Q: The target is the plasmid maintenance system killer protein from Candidatus Fraserbacteria.

Target sequence: MVTCLVAIRGFKDKGLRELFNHGRTGKIARSHYAKSLMILDFLNAMGDISDCYGRFEFHKLKGKRKGEYAMSISGNYRICFKWDGKDVYDLQYKDYH

Starting minibinder: KLSKLERLKKIYKRAKENKKLSPEDLNFLFSLFEEYAEKYSEEFLEEYQKARKKAKKNPKKSPNILAAFMAEFLIEKIKKEQ

This is the structural model for those sequences.
């Protein structure tokens, strides 16, 4: 029986794409690499969006970003993404001020 | 109730057998991995990146390859603390 894991279908952020695919990027602080990669690999290993509860300060965004989710990297920095019922997409590295 | 080492060994075996990890075991694994990443930050990133590069050679099995790496890394570090 084939089990479907969540996939990352695409990045809106070039830096996150480079980091995920190549392990390095000039657009993200090196101090954020480990946590960012753990978040990305978790998203790519989980079975459903419900697996995110309780991890990385996962939460739904409000207002103008309704329909998006966030997970914390460090300080004000987050990975934001959308969910289509099967996979995550439009991943972004964001600084919340 | 199983010790951290016993649970990690079961997770390692399941990951090596390319079987799906339960949501509970996945949470346990990543939470503990995050804790040890902060503790061993210099050594951690280098080894993690090596494991990720190897896992990308087999995208279909990549999540289980990484889970096995995480379990093995944690087993080794926890044993050294004992």
């Amino acid at each position: 029986m084939v089990t479907c894991l969540v996939a990352i279908r695409g990045f809106k952020d070039k830096g996150l794409r480079e980091l995920f695919n190549h392990g390095r990027t000039g657009k993200i602080a090196r101090s954020h690499y480990a946590k960012s990669l753990m978040i990305l690999d978790f998203l790519n290993a989980m079975g459903d969006i419900s697996d995110c509860y309780g991890r990385f300060e996962f939460h739904k965004l409000k207002g103008k970003r309704k329909g998006e989710y966030a997970m914390s990297i460090s300080g004000n920095y987050r990975i934001c993404f959308k969910w289509d019922g099967k996979d995550v997409y439009d991943l972004q590295y964001k600084d919340y001020h | 109730k199983l010790s951290k080492l016993e649970r990690l060994k079961k997770i390692y075996k399941r990951a090596k057998e390319n079987k799906k990890l339960s949501p509970e075991d996945l949470n346990f694994l990543f939470s503990l991995f995050e804790e040890y990443a902060e503790k061993y930050s210099e050594e951690f990133l280098e080894e993690y990146q090596k494991a990720r590069k190897k896992a990308k050679k087999n995208p279909k099995k990549s999540p289980n390859i990484l889970a096995a790496f995480m379990a093995e890394f944690l087993i080794e570090k926890i044993k050294k603390e004992q």

A: Every structure and binding effect described here is predicted by computation, not measured.

Q: The first mutant changes the binder's Asn27 to Val and Phe30 to Leu. Asn27 rests against target Arg55, and Phe30 against target Asp41 and Phe42. What happens?

A: Predicted binding is greatly reduced. Val27 only grazes Arg55, and Leu30 loses both partners. Binder Leu26 also leaves target Ala45, suggesting that helix 2 sits less snugly.

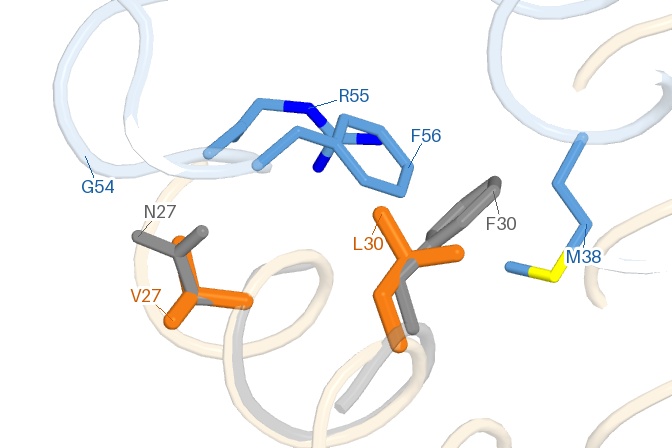
Phe30 to Leu and Asn27 to Val near target Met38, Arg55 and Phe56, with old side chains gray, new ones orange and target residues blue. In every panel, a dashed line is a polar contact in that particular model; the description keeps to bonds found in a majority of the models.

Q: What about Leu26 to Ser with Glu34 to Leu? Leu26 touches target Ala45, while Glu34 lies against target Met38 and Phe56 and forms salt bridges with target Lys35 and Arg55.

A: This ranks far worse than the baseline. Ser26 gives up Ala45, and Leu34 still touches Lys35 and Met38 but cannot pair with a charge. Either loss could matter.

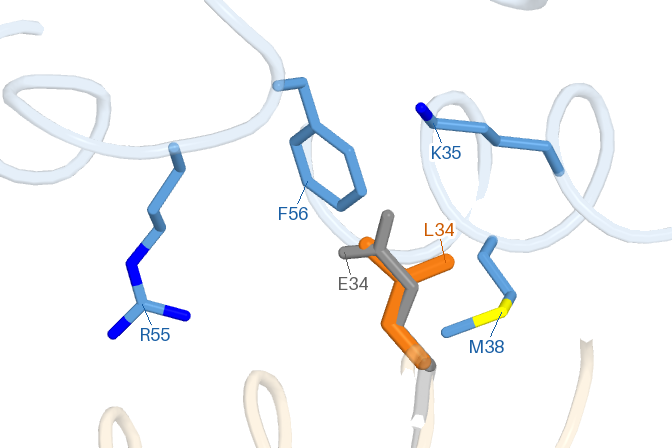
Glu34 to Leu beside target Lys35, Met38, Arg55 and Phe56.

Q: Suppose Asn27 to Val comes with Ala37 to Leu, where the binder meets target Met38?

A: Predicted binding is reduced. Val27 reaches target Phe42, Asp51 and Arg55, and Leu37 meets target Ala34 and Lys35. However, binder Tyr48 loses its hydrogen bonds to the target backbone, so the added bulk may unsettle helix 3.

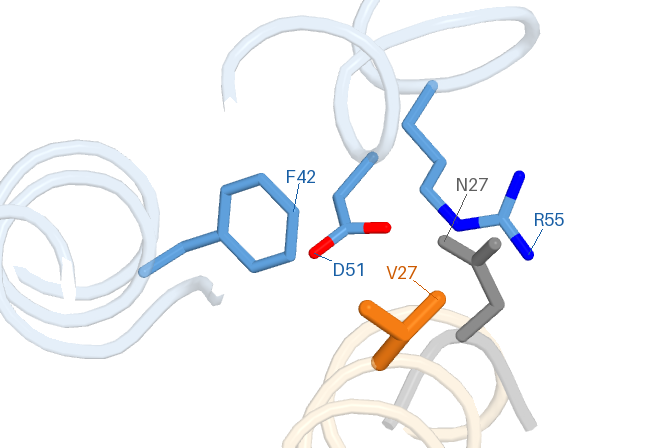
Asn27 to Val with target Phe42, Asp51 and Arg55.

Q: And Leu26 to Ser with Ser62 to Phe? Ser62, on helix 4, has no lasting target contact.

A: The mutant ranks much worse. Phe62 finds target Asp41, but Ser26 holds nothing and the binder shifts. Serine may be too small and polar to replace leucine's grip.

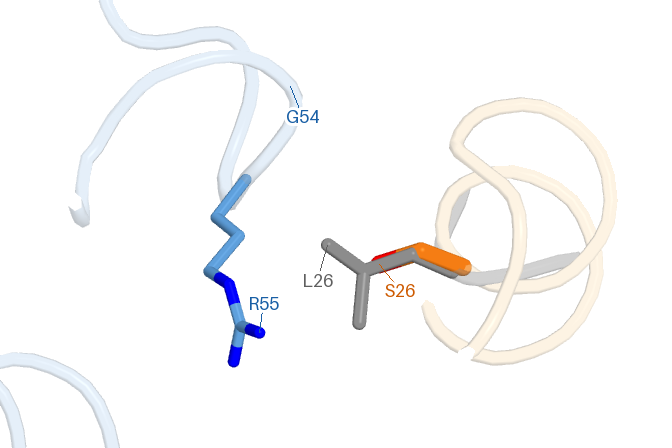
Leu26 to Ser near target Gly54 and Arg55, with the old binder overlaid on the new pose.

Q: On helix 3, Arg52 touches target Leu37 and forms a salt bridge with target Asp41, and Lys56 touches target Asn21. Both hydrogen-bond to target Phe20's backbone. What of Arg52 to Leu and Lys56 to Met?

A: Predicted binding is sharply reduced, and no reliable binding arrangement emerges. These hydrophobic replacements offer neither positive charge nor side-chain hydrogen-bond donors, which probably removes an anchor.

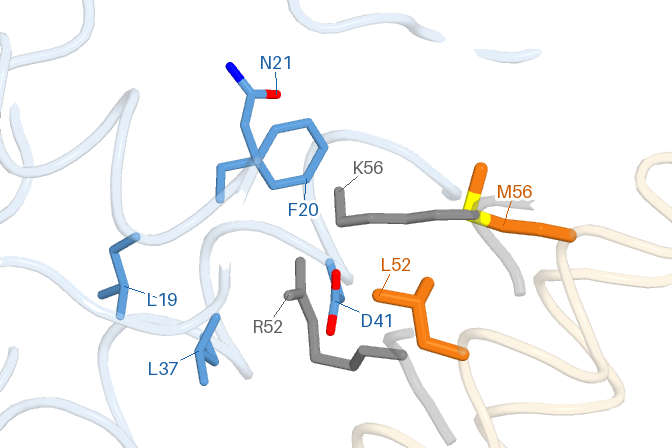
Arg52 to Leu and Lys56 to Met with target Phe20, Asn21, Leu37 and Asp41.

Q: How do Lys20 to Thr and Leu26 to Glu fare? Lys20, in a loop, only brushes target Thr3.

A: They rank far worse. The binder docks differently, with Glu26 pairing with target Arg55 and touching target Phe56. A charge seems ill suited to leucine's old place against target Ala45.

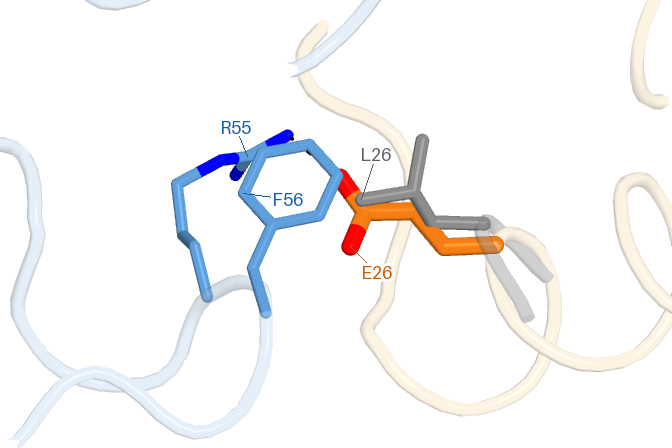
Leu26 to Glu near target Arg55 and Phe56, with the old binder overlaid on the new pose.

Q: Take Asn27 to Ser, Phe33 to Leu and Glu34 to Leu. Phe33 lies against target Met38.

A: That ranks worse. Ser27 hydrogen-bonds to target Arg55 and Leu33 keeps Met38, but the salt bridges at position 34 disappear, as do binder Tyr48's bonds to the target backbone. Those polar losses may outweigh the gain.

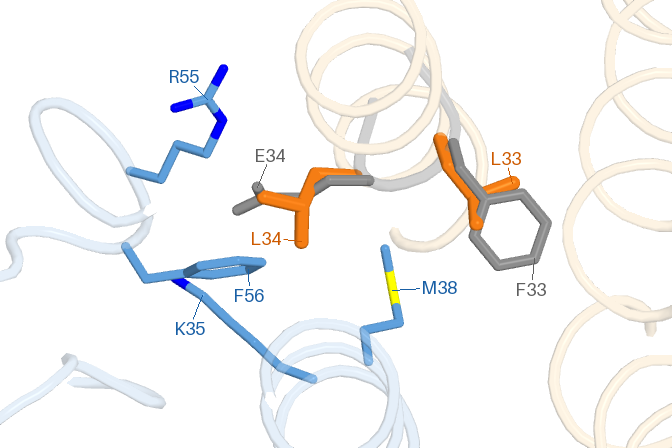
Glu34 to Leu and Phe33 to Leu beside target Lys35, Met38, Arg55 and Phe56.

Q: What about Leu26 to Ala, Lys56 to Tyr and Pro63 to Met? Pro63 sits against target Leu5 and Ala45.

A: Predicted binding is heavily reduced. Ala26 loses contact, and Met63 retains only Ala45. Tyr56 hydrogen-bonds to target Asp41 and touches target Phe20, but no longer bonds to its backbone. The blame cannot be divided among the swaps.

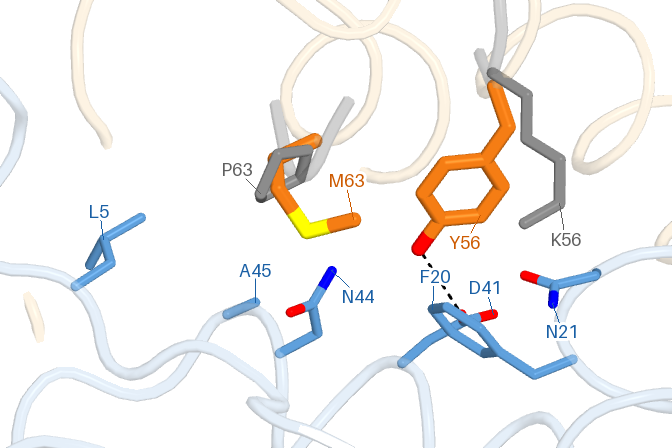
Lys56 to Tyr and Pro63 to Met with target Leu5, Phe20, Asp41 and Ala45.

Q: Gln49 hydrogen-bonds to the backbone of target Gly23. What follows from Gln49 to His, Arg52 to Ala and Lys56 to Phe?

A: A far worse ranking, with the binder displaced. His49 takes over bonding to target Phe20's backbone, but Ala52 scarcely reaches target Asp41 and Phe56 of the binder finds no partner. Histidine apparently cannot make up for the lost basic pair.

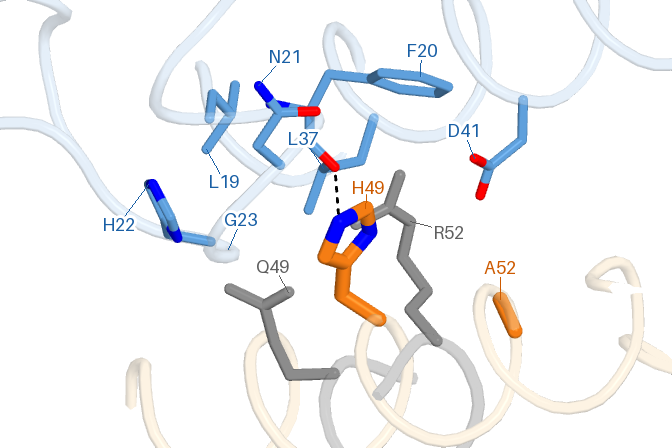
Gln49 to His and Arg52 to Ala near target Phe20, Gly23, Leu37 and Asp41.

Q: Ser31 hydrogen-bonds to target Arg55. How does Ser31 to Tyr do alongside Pro63 to Trp?

A: Predicted binding is reduced. Trp63 spreads over target Asp41, Asn44 and Ala45, but Tyr31 loses the hydrogen bond and binder Glu34 parts from target Lys35. The large rings may disturb the fit.

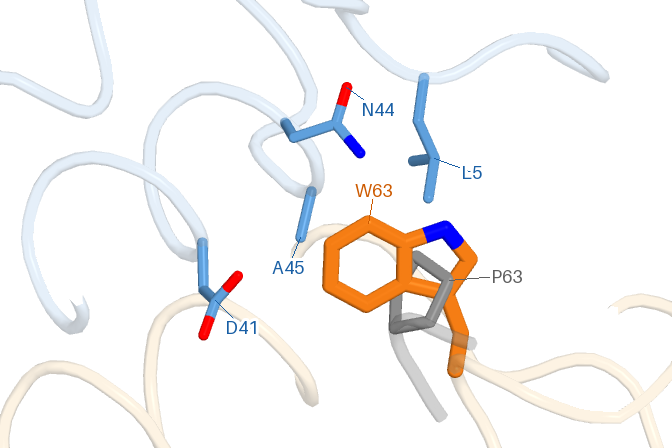
Pro63 to Trp with target Leu5, Asp41, Asn44 and Ala45.

Q: And Phe30 to Leu together with Gln49 to Leu?

A: This pair ranks much worse. Leu30 moves to target Phe56, and Leu49 touches target Gly23 without a hydrogen bond. Binder Leu26 loses target Ala45 and binder Glu34 loses target Met38, so helix 2 may be poorly supported in this combination.

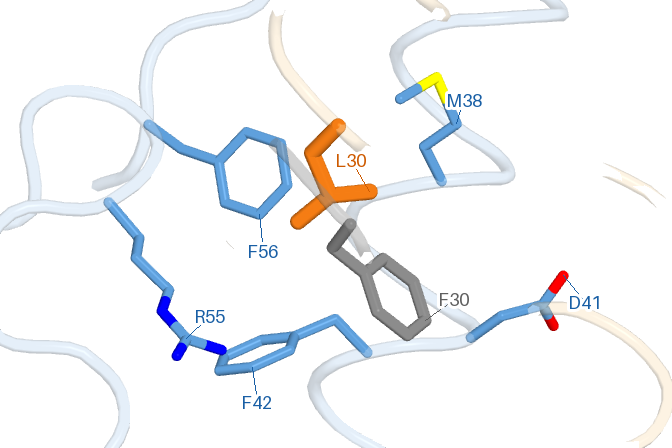
Phe30 to Leu among target Met38, Asp41, Phe42, Arg55 and Phe56.

Q: What happens with Ala37 to Met and Arg52 to Lys?

A: Predicted binding is greatly reduced, and the binder moves. Met37 makes no stable contact. Lys52 keeps the salt bridge to target Asp41 but loses target Phe20 and Leu37. Charge alone may be insufficient, since arginine's broad tip can serve several partners at once.

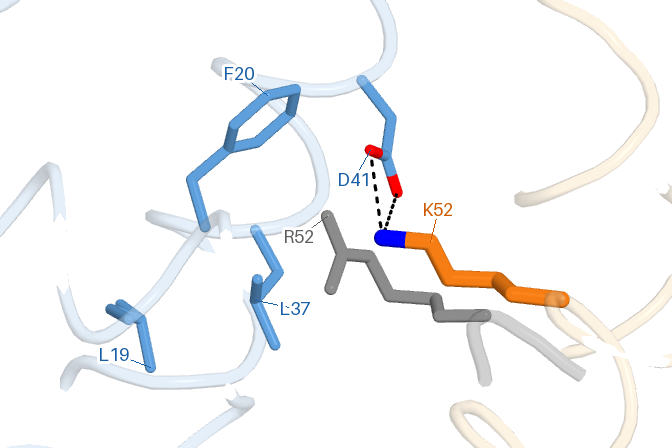
Arg52 to Lys near target Leu19, Phe20, Leu37 and Asp41.

Q: Pro23, on helix 2, rests against target Asp51. What about Pro23 to His with Gln49 to Leu?

A: Predicted binding is improved, and both swaps enter the baseline. His23 adds a hydrogen bond to Asp51, which proline cannot donate. Leu49 stays on target Gly23, and binder Leu45 gains target Arg30. The new bond is a plausible cause, though neither swap is tested alone.

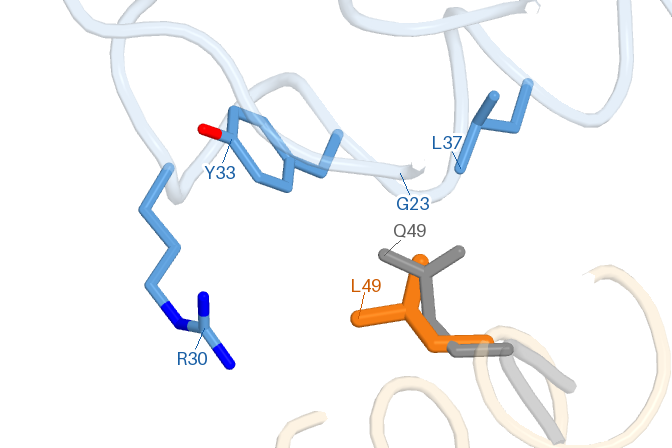
Gln49 to Leu with target Gly23, Arg30, Tyr33 and Leu37.

Q: In this baseline, Glu42 and Glu46 form salt bridges with target Arg30. How do Glu42 to Leu, Glu46 to Ser and Arg52 to Val compare?

A: They rank far worse, and the binder has no dependable placement. Helix 3 gives up the charges that pair with target Arg30 and Asp41, probably leaving too little to orient it.

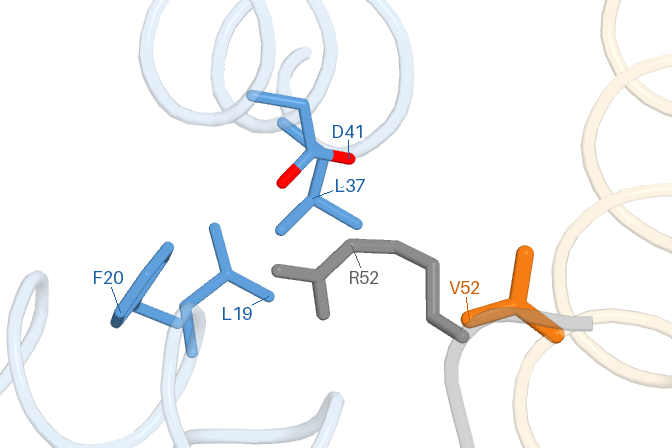
Arg52 to Val near target Phe20, Leu37 and Asp41, with the mutant overlaid on the earlier pose.

Q: Consider Lys20 to Glu, His23 to Lys and Leu66 to Phe. Lys20 is now clear of the target, His23 bonds to target Asp51, and Leu66 touches target Asp41.

A: Predicted binding is strongly reduced, although Lys23 forms a salt bridge with Asp51. Glu20 touches nothing, Phe66 only skims Asp41, and binder Leu26 loses target Phe42, Ala45 and Met46. The lost packing may outweigh the charge pair.

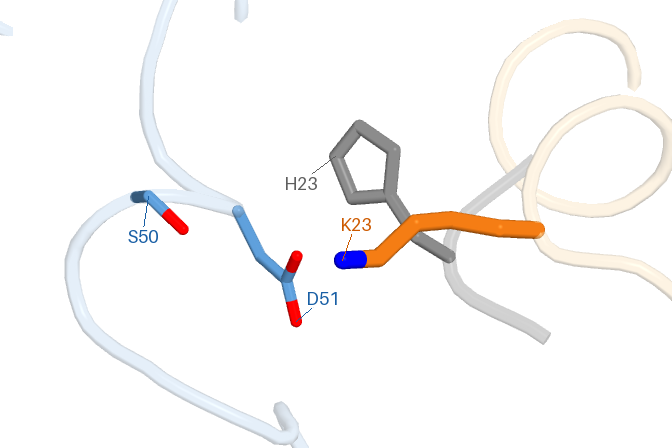
His23 to Lys beside target Ser50 and Asp51.

Q: What about Phe30 to Leu, Ser62 to Phe and Phe69 to Glu? Phe30 lies against target Asp41 and Phe42, while the other two have no lasting target contact.

A: This ranks better, and all three swaps join the baseline. Leu30 settles on target Phe56, Phe62 covers Asp41, and Glu69 stays off the target. Binder His23 leaves target Asp51 and, like binder Asn27, hydrogen-bonds to target Arg55. Phe62 may fill space that the smaller Leu30 vacates, which could explain why each fares poorly without the other.

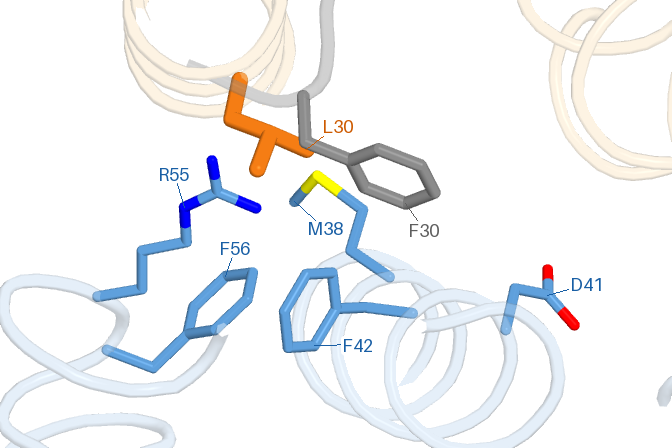
Phe30 to Leu with target Met38, Asp41, Phe42, Arg55 and Phe56.

Q: And Ser3 to Thr with Glu76 to Lys, neither of which engages the target?

A: Predicted binding is essentially unchanged, so the baseline stays. The new side chains also make no lasting contact, which likely explains the indifference.

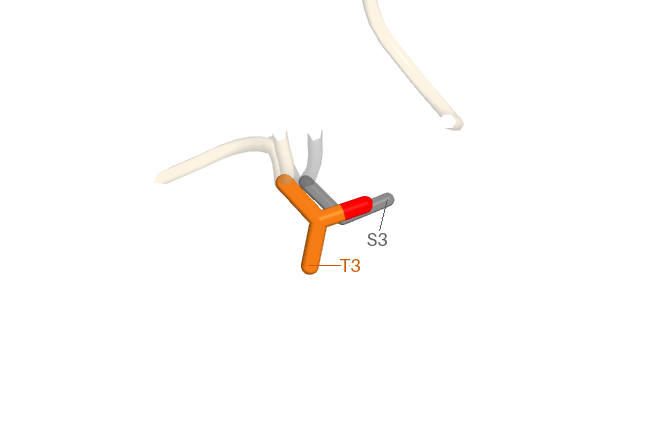
Ser3 to Thr, with no target residue close enough to be drawn.

Q: What of Ser3 to Thr, Asn27 to Val and Glu34 to Leu? Asn27 now bonds to target Arg55, and Glu34 pairs with target Lys35.

A: The mutant ranks worse, and the binder slides. Thr3 remains free, Val27 meets target Phe42 and Met46, and Leu34 touches target Lys35, Met38 and Phe56. Hydrophobic contact seems a poor trade for the polar links to Arg55 and Lys35.

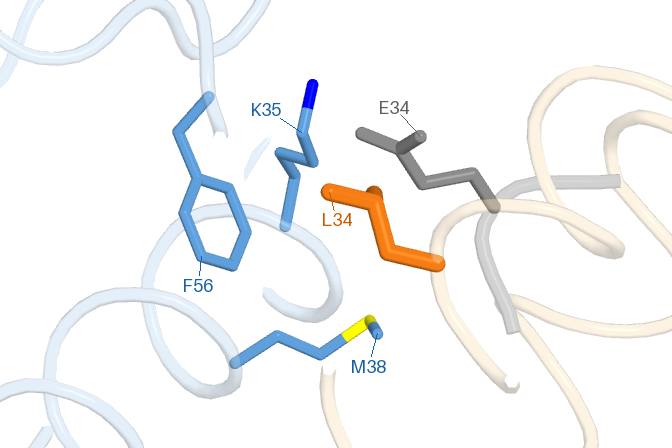
Glu34 to Leu beside target Lys35, Met38 and Phe56.

Q: Which design is best overall?

A: The baseline carrying Pro23 to His, Phe30 to Leu, Gln49 to Leu, Ser62 to Phe and Phe69 to Glu. It ranks far better than the start, with a confidently predicted interface.

Final sequence: KLSKLERLKKIYKRAKENKKLSHEDLNFLLSLFEEYAEKYSEEFLEEYLKARKKAKKNPKKFPNILAAEMAEFLIEKIKKEQ

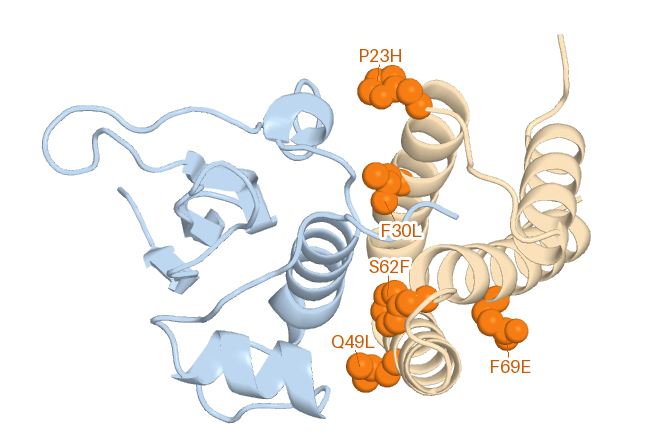
The whole final complex, with the target pale blue, the binder pale orange and changed side chains as orange spheres.

Q: What does this target want from a binder?

A: The predictions favor polar anchors around a hydrophobic patch. On the binder's helix 3, Arg52 ties target Asp41 to the backbone of target Phe20, Lys56 bonds to that same stretch, and Tyr48 bonds to Asp41 while lying on target Leu37 and Met38. Acidic Glu42 and Glu46 meet target Arg30. On helix 2, His23 and Asn27 hydrogen-bond to target Arg55, and Glu34 pairs with target Lys35.

Hydrophobic binder residues supply the packing: Leu30 on target Phe56, Phe33 on target Met38, Phe44 and Leu45 around target Ala34, Leu49 on target Gly23, and Phe62, Pro63 and Leu66 along target Asp41 and Ala45.

The predictions argue against replacing binder Arg52, even with lysine, making positions 27, 34 or 56 hydrophobic, enlarging Ala37, or putting a small or charged residue at 26. They favor Leu30 only in company with Phe62 and the other retained swaps. Because the swaps always come in groups, each of these preferences remains an inference.